Side-chain swaps in a minibinder against a bacterial DUF4326 protein

This site posed the problem of gripping a surface made mostly of loops, where long, charged arginines lay among nonpolar side chains and glycines that offered only backbone. A binder had to cover the greasy parts while leaving the polar groups either partners or water. The target was a bacterial DUF4326 domain-containing protein, and the binder was a helical miniprotein of 79 residues.

Target sequence: MMPKRIQMTRRKGGWRKDHPDAVVVARPSKWGNPYQGDGRGVDRAMLASLFGELMKRPEKSAFVEEVRRELRGKDLACWCPLDGPCHADVLLEIANRERE

Starting binder sequence: SYAEVRRLERQIRRLLRILIAINEGLRDRELEEDIAGFHRWLRNAVRAGDVYQLKEIRAHAEYWVDVYFEDYEEKLARQ

Folding the sequences together gives this model.
Amino acid sequence: MMPKRIQMTRRKGGWRKDHPDAVVVARPSKWGNPYQGDGRGVDRAMLASLFGELMKRPEKSAFVEEVRRELRGKDLACWCPLDGPCHADVLLEIANRERE
Amino acid sequence: SYAEVRRLERQIRRLLRILIAINEGLRDRELEEDIAGFHRWLRNAVRAGDVYQLKEIRAHAEYWVDVYFEDYEEKLARQ
């Protein structure tokens, strides 16, 4: 069973009952993407790419370790449509990456 | 506009007061941190006059209320 993205929806009963162990990674959660859209020229793919670049910086190594420790094996919930890009994809890859 | 920024701010602050009240019952440390995060996000968006971000904050806060209100009700039912 592979960890996956969950889209946060407002339907009654909600996604949370179906995925009780999922971790919310949308702002203002500590797992949130600090890069924000403005609705005009920055798209979700760009925001996810910026997040991925940020996670490669040496000063983020402690946070990356925290992601690996706390999010491994967890489904991750965010607002982004599942058929599009999201910083949660970056978190999934980091958290579930096999070590060398 | 200025009026829209002020209206959105009031709506968001009402939602955050609801979350604070919910957490008086839950005593959830992560929710406490999220509430603080909401206040920082709100302050920055109001200072910038950023209607787009204010609408984002409102949507997220509404969702947090929905989710955590369910947690609160479940906790009461177990008592």
């Amino acid at each position: 069973m592979m960890p996956k993205r969950i889209q946060m929806t407002r339907r009654k009963g909600g996604w949370r009952k179906d995925h009780p162990d999922a971790v919310v990674v949308a702002r203002p959660s500590k797992w949130g993407n600090p890069y924000q859209g403005d609705g005009r020229g920055v798209d979700r793919a760009m925001l996810a790419s910026l997040f991925g670049e940020l996670m490669k910086r040496p000063e983020k190594s402690a946070f990356v370790e925290e992601v690996r420790r706390e999010l491994r094996g967890k489904d991750l919930a965010c607002w982004c449509p599942l058929d599009g890009p999201c910083h949660a994809d970056v978190l999934l890859e980091i958290a579930n990456r096999e070590r060398e | 506009s200025y009026a829209e920024v002020r209206r959105l701010e009031r709506q968001i602050r009402r939602l955050l007061r609801i979350l604070i009240a919910i957490n008086e019952g839950l005593r959830d440390r992560e929710l406490e941190e999220d509430i603080a995060g909401f206040h920082r996000w709100l302050r920055n968006a109001v200072r910038a006059g950023d209607v787009y971000q204010l609408k984002e904050i409102r949507a997220h806060a509404e969702y947090w209320v929905d989710v955590y209100f369910e947690d609160y009700e479940e906790k009461l039912a177990r008592q």

All structures and effects on binding described here were computed from a model, and none was measured.

At the start, the binder's second helix laid Phe38 and Trp41 on target Pro28. Along its third helix, Tyr52 and Gln53 met the target loop from Gln36 to Gly39, while His60, Tyr63 and Trp64 faced a patch including target Met8, Val24 and Trp79. Binder Asp66 and Asp71 formed salt bridges with target Arg10 and Arg16, respectively. Each variant was compared with the parent, the best design up to that point, which was initially the starting binder.

When Phe38→Tyr and Glu70→Asp were introduced, the prediction was much looser binding. Binder Phe38 had rested on target Pro28, while Glu70 only grazed target Lys17. The variant could not be placed reliably, so its new contacts were unknown. An added hydroxyl may have been awkward in a nonpolar contact, but the shortened acid could also have contributed.

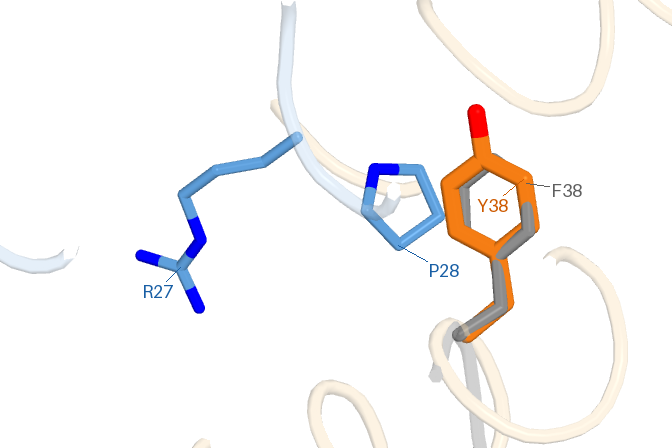
Phe38→Tyr near target Arg27 and Pro28, with the old side chain in gray, the new one in orange and target residues in blue. Only one of the repeated predictions is pictured each time, with dashes for its possible hydrogen bonds; only those that persist from model to model count as bonds in the text.

Modeling suggested that, upon Trp41→Ala and Tyr63→Trp, the binder lost affinity for the target. Trp41 had covered target Arg27 and Pro28 and hydrogen bonded to Gln36. Tyr63 had lain against target Met8, Arg10 and Trp79, with a hydrogen bond to Trp15. No dependable pose emerged. Removing one ring and enlarging another could each have spoiled the fit.

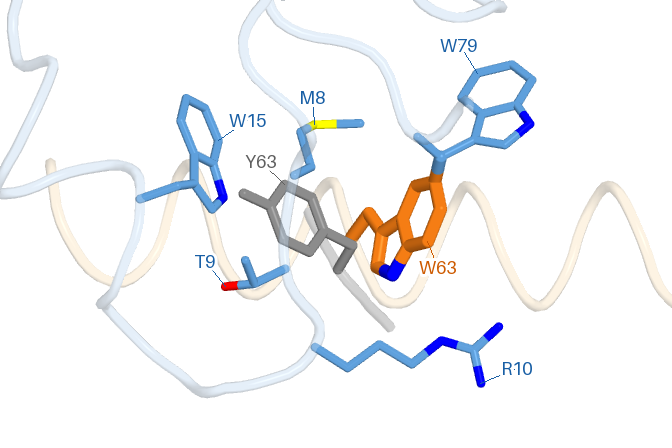
Tyr63→Trp with target Met8, Thr9, Arg10, Trp15 and Trp79.

Together, His60→Trp and Glu70→Trp pushed predicted binding sharply downward. Binder His60 had hydrogen bonded to the target's Arg27 backbone and to Trp79, against which it also packed. The new arrangement was uncertain. A bulky indole may have crowded that space, although the second tryptophan, at the marginal position 70, could not be cleared of blame.

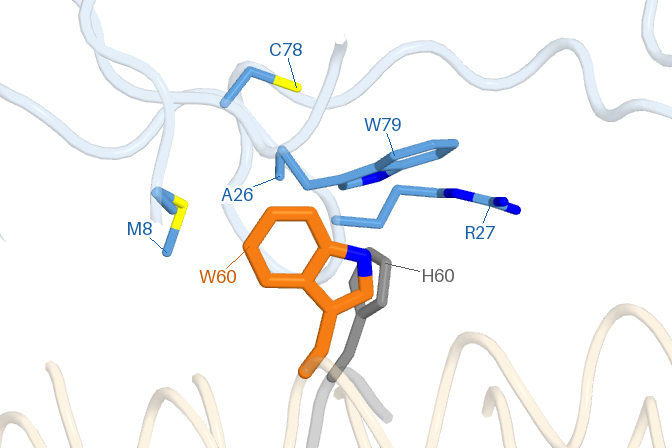
His60→Trp with target Met8, Ala26, Arg27, Cys78 and Trp79.

The variant combining Asp34→Glu and Tyr63→Trp seemed, in the model, to bind less strongly than the parent. Binder Asp34, on the second helix, had only brushed target Pro28 and Ser29. The variant's placement was unresolved. Tryptophan at 63 had now appeared in two unfavorable pairs, which raised suspicion without isolating its effect.

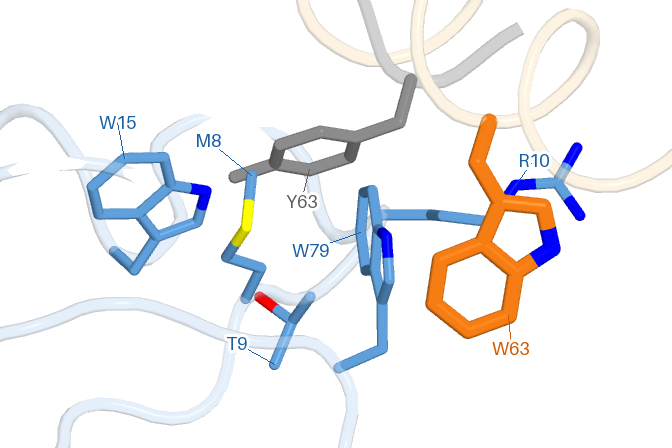
Tyr63→Trp beside target Met8, Thr9, Arg10, Trp15 and Trp79.

As far as predicted binding went, Tyr63→Phe was neutral. The ring kept target Arg10 and Trp79, traded Met8 for Thr9, and gave up the hydrogen bond to Trp15. Nearby, binder His60 settled against target Arg27, binder Glu62 formed a salt bridge with target Arg10, and binder Val67 reached target Trp15. The hydroxyl thus looked dispensable, perhaps because these adjustments made up for it. The parent kept its tyrosine.

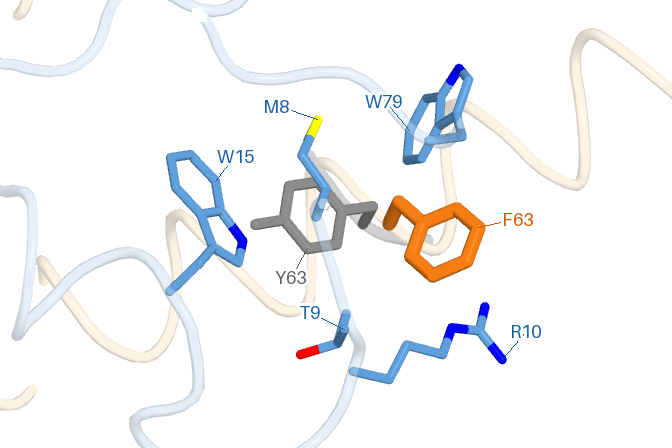
Tyr63→Phe with target Met8, Thr9, Arg10, Trp15 and Trp79.

With Phe38→Leu and Gln53→Glu made in the binder, computed binding went down. Gln53 had packed against target Gln36 and hydrogen bonded to the backbone of target Gly37. The model gave no trustworthy complex. Glutamate lacks the amide's hydrogen bond donor and would bring negative charge toward target Asp38, while leucine offers Pro28 no flat face, so either swap might have been responsible.

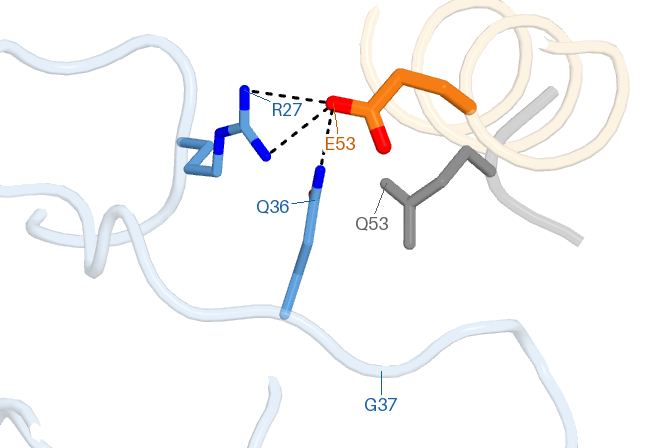
Gln53→Glu with target Arg27, Gln36 and Gly37.

Introducing Asp34→Glu alone gave looser predicted binding. The light touch on target Pro28 and Ser29 gave way to an uncertain pose. A longer acid may have pushed its charge toward nonpolar surface with nothing to pair with. This swap was enough to cause a loss, so its earlier pairing said little against tryptophan at 63.

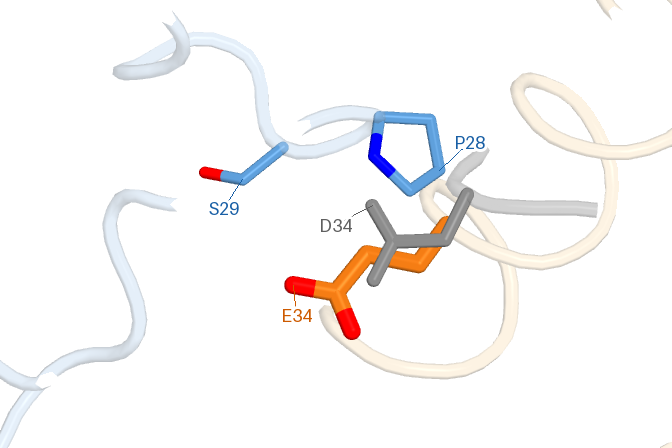
Asp34→Glu with target Pro28 and Ser29.

Modeling suggested that, upon Phe38→Leu and Trp41→Val, the binder lost a great deal of affinity. Both binder rings had lain on target Pro28, and without them no convincing pose was found. Aromatic faces generally stack well on proline, and the smaller, branched replacements probably covered it poorly.

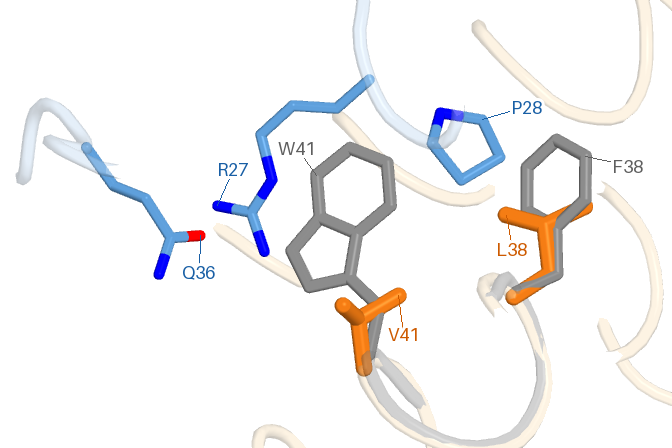
Trp41→Val and Phe38→Leu, laid onto the earlier design's pose, with target Arg27, Pro28 and Gln36.

The pair Phe38→Asp and Asp66→Leu drove predicted binding steeply downward. One swap put a charge where a ring had met target Pro28, and the other removed the acid that paired with target Arg10. Both were plausible costs, but the complex was too uncertain to separate them.

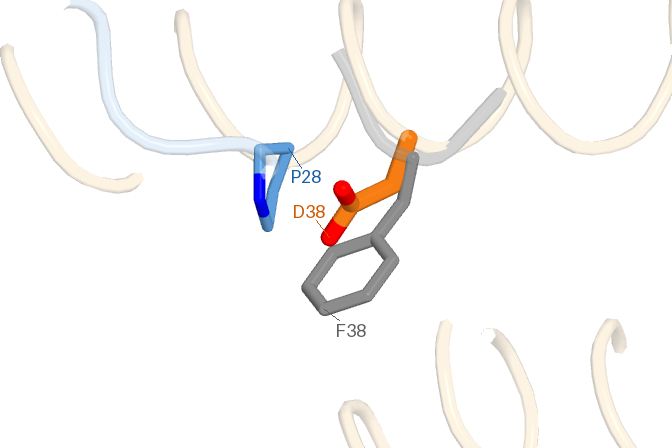
Phe38→Asp, laid onto the earlier design's pose, with target Pro28.

The variant with binder Gly37→Ser and Phe38→Met appeared to bind far less strongly than the parent in the model. That glycine had just skimmed target Pro28, beside the phenylalanine. The new contacts could not be established. Serine may have intruded on a close approach between the chains, or flexible methionine may have been a poor substitute for a rigid ring.

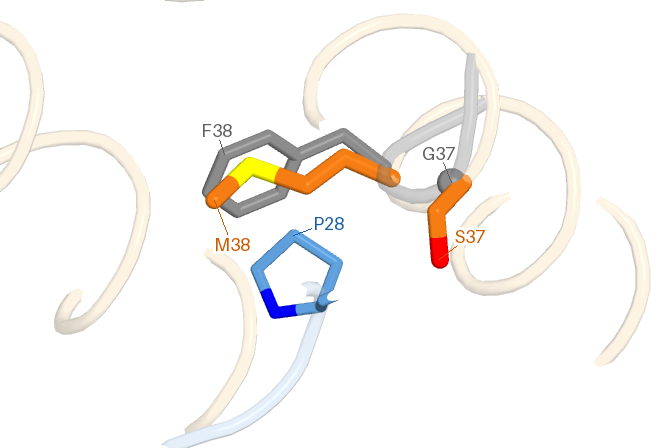
Phe38→Met and Gly37→Ser, laid onto the earlier design's pose, with target Pro28.

For predicted binding, Glu62→Phe made little difference. The glutamate, on the third helix, had made only glancing contact with target Arg10, and the phenylalanine found no lasting partner. Binder His60 picked up packing on target Arg27, with no evident benefit. Position 62 seemed too peripheral to put a ring to use.

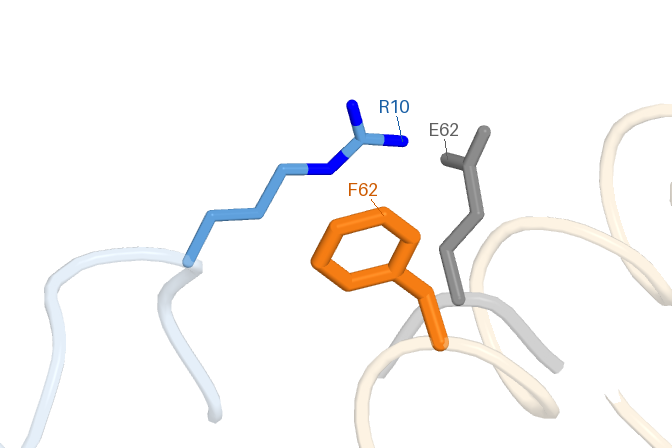
Glu62→Phe with target Arg10.

When Trp41→Glu and Tyr63→Met were made, computed binding stayed put. Glu41 still lay against target Pro28 and now formed a salt bridge with Arg27, though the hydrogen bond to Gln36 was gone. Met63 packed against target Met8, Thr9, Arg10 and Trp79, without bonding to Trp15. Elsewhere, binder His60 gained target Arg27 and binder Glu62 paired with target Arg10, while binder Trp64 lost target Met8. Charge pairing may have stood in for the indole at 41, and methionine apparently filled the space at 63. Neither swap was carried forward.

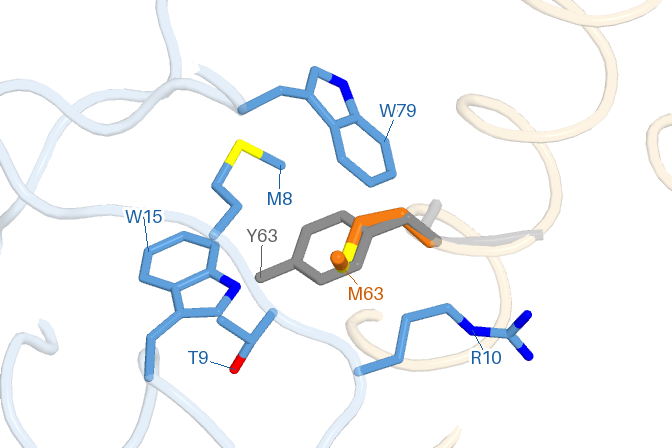
Tyr63→Met with target Met8, Thr9, Arg10, Trp15 and Trp79.

With Trp41→Val introduced alone, the expected result was looser binding. No clear pose replaced the old contacts with target Arg27, Pro28 and Gln36. Valine probably lacked both the reach of tryptophan and the compensating charge of glutamate. The loss was smaller than when Phe38→Leu accompanied it, suggesting that the ring at 38 mattered in its own right.

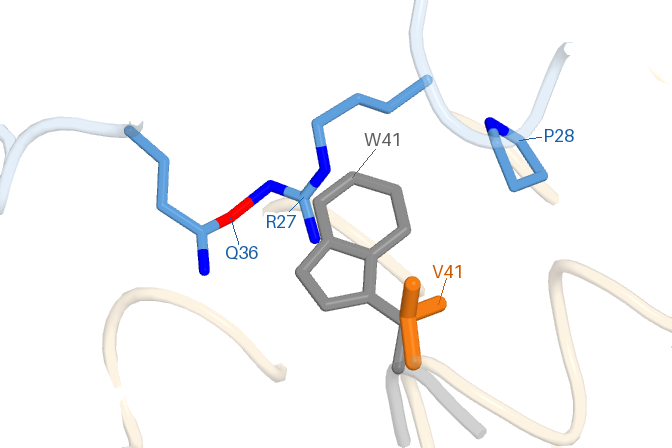
Trp41→Val with target Arg27, Pro28 and Gln36.

Modeling indicated that, after Gly37→Ala and Tyr52→Leu, the binder lost affinity. Binder Tyr52 had spread across target Gly37, Asp38 and Gly39, a stretch whose exposed backbone suits a flat ring. The variant had no well-defined pose. Leucine may have covered that loop less well, or the added methyl at binder position 37 may have crowded target Pro28.

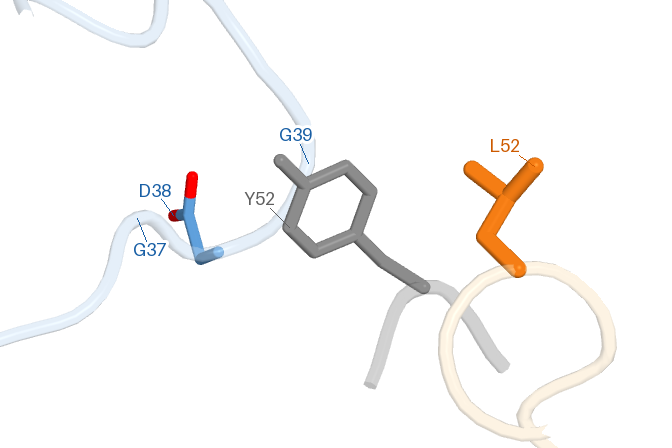
Tyr52→Leu with target Gly37, Asp38 and Gly39.

Ala59→Glu moved predicted binding essentially nowhere. The binder's alanine had been just within reach of target Arg10, but the glutamate made no persistent contact. Placing an acid near an arginine was evidently not enough to form a salt bridge, and the parent stayed as it was.

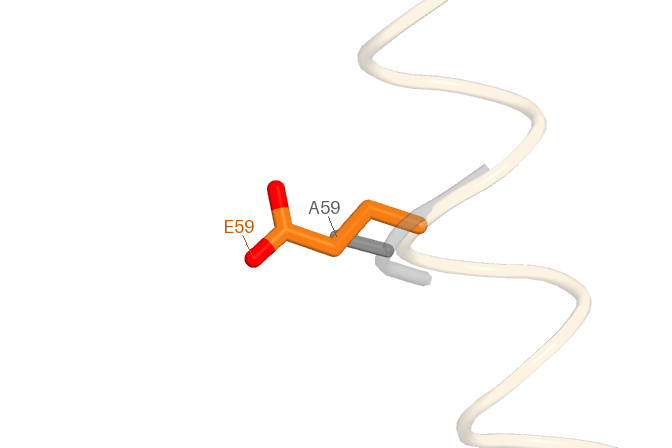
Ala59→Glu, with no target residue close enough to be drawn.

The Asp34→Phe variant was predicted to bind far more strongly than the parent. Where aspartate had hardly met the target, phenylalanine packed against Val24, Pro28 and Ser29, although binder Trp64 gave up its own contact with Pro28. Together with the loss for glutamate, this suggested that position 34 faced a largely nonpolar patch better served by a ring than by an acid. This variant became the parent.

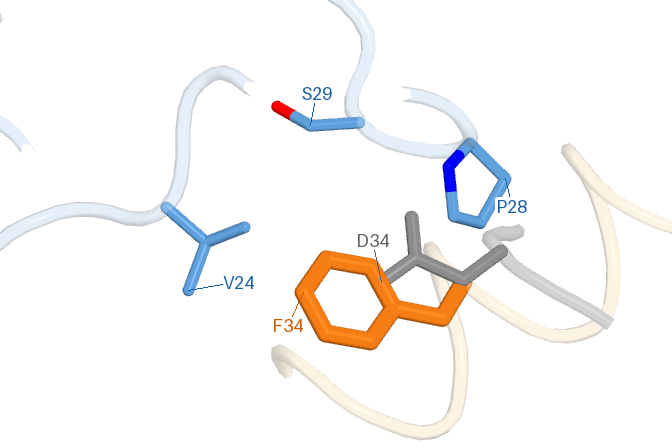
Asp34→Phe with target Val24, Pro28 and Ser29.

As far as modeled binding went, Asn44→Asp with Tyr68→Phe was beneficial. Binder position 44, on the second helix, had no stable target contact before or after, and the ring at 68, on the third, only grazed target Arg16 in either form. The contacts did not explain the gain, and neither swap could be credited alone. Both were carried forward.

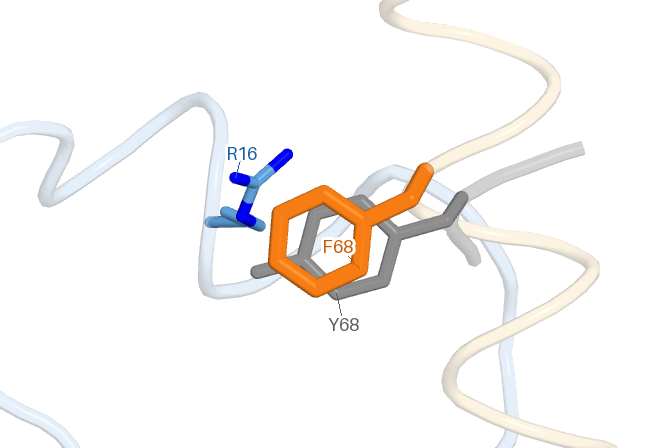
Tyr68→Phe with target Arg16.

With Arg29→Glu and Asp50→Asn made in the binder, predicted binding held level. Neither position, one in the second helix and the other in a loop, engaged the target steadily before or after. Their charges presumably mattered little at that distance, and the swaps were not kept.

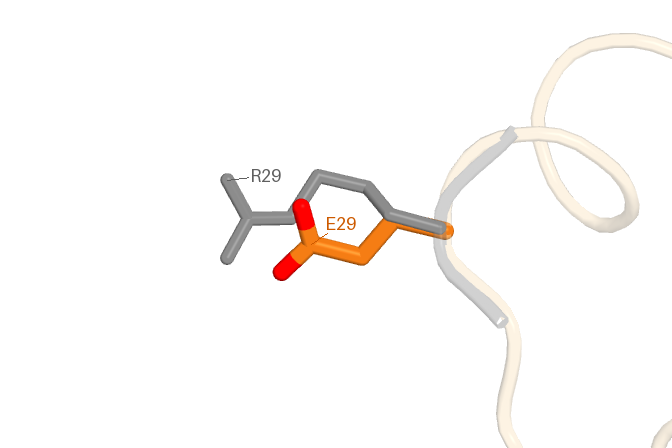
Arg29→Glu, with no target residue near enough to be drawn.

When His60→Thr and Val65→Ala were introduced, the prediction was tighter binding. In this parent, His60 packed against target Trp79 but no longer showed its starting hydrogen bonds. The smaller Thr60 only brushed target Arg27 and Pro28, and position 65 had no lasting target contact in either form. Relief of crowding at 60 would fit the earlier loss involving tryptophan there, and alanine generally favors helices, but the contacts left the cause unsettled. Both swaps were kept.

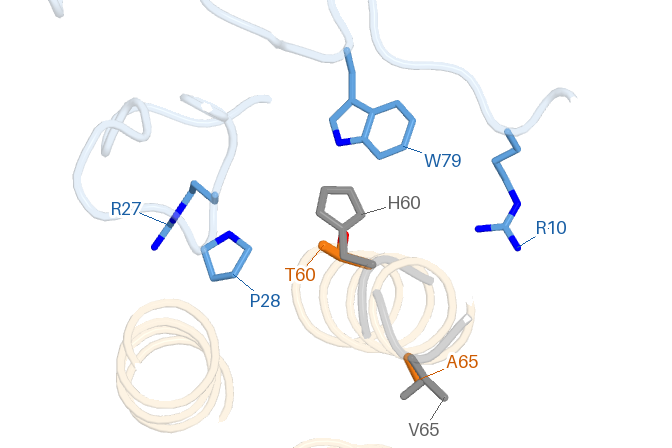
His60→Thr and Val65→Ala with target Arg10, Arg27, Pro28 and Trp79.

That variant was the best overall, with a confidently modeled interface and far better predicted binding than the start. It carried Asp34→Phe, Asn44→Asp, His60→Thr, Val65→Ala and Tyr68→Phe.

Final binder sequence: SYAEVRRLERQIRRLLRILIAINEGLRDRELEEFIAGFHRWLRDAVRAGDVYQLKEIRATAEYWADVFFEDYEEKLARQ

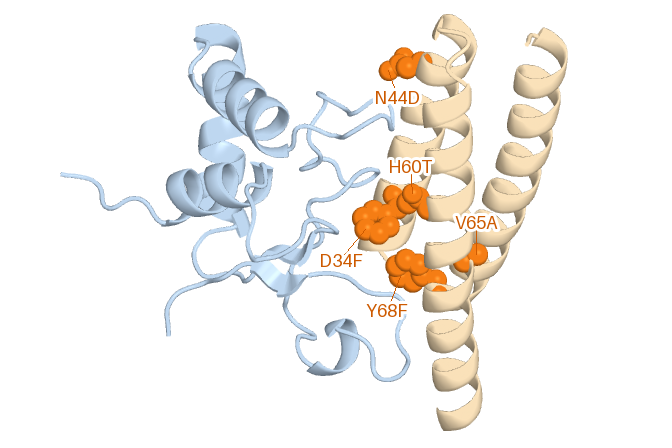
The whole final complex, with the target in pale blue, the binder in pale orange and the side chains that differ from the start as orange spheres.

The predictions favored, above all, nonpolar cover around target Pro28, supplied by binder Phe34, Phe38 and Trp41. Phenylalanine at 34, which also reached target Val24 and Ser29, gave the clearest gain. Every variant that replaced Phe38 fared worse, though each carried a second swap. Position 41 seemed to need a side chain able to engage target Arg27, either tryptophan or, in one paired variant, glutamate.

Along the third helix, the favored design kept Tyr52 over the target's Gly37 to Gly39 stretch and Gln53 bonded to its backbone. Position 63 accepted tyrosine, phenylalanine or, in a pair, methionine against target Arg10 and Trp79. Binder Trp64 covered target Met8, Trp15 and Val24, while binder Val67 and Asp71 met target Arg16 with packing and a salt bridge, though these three positions were never varied.

The predictions argued against an acid at binder position 34 and a short side chain such as valine at 41. Less firmly, they disfavored replacing the rings at 38 and 52, enlarging Gly37, putting an acid at 53, or placing tryptophan at 60 or 63. Changes at peripheral positions such as 59 and 62 brought no predicted benefit.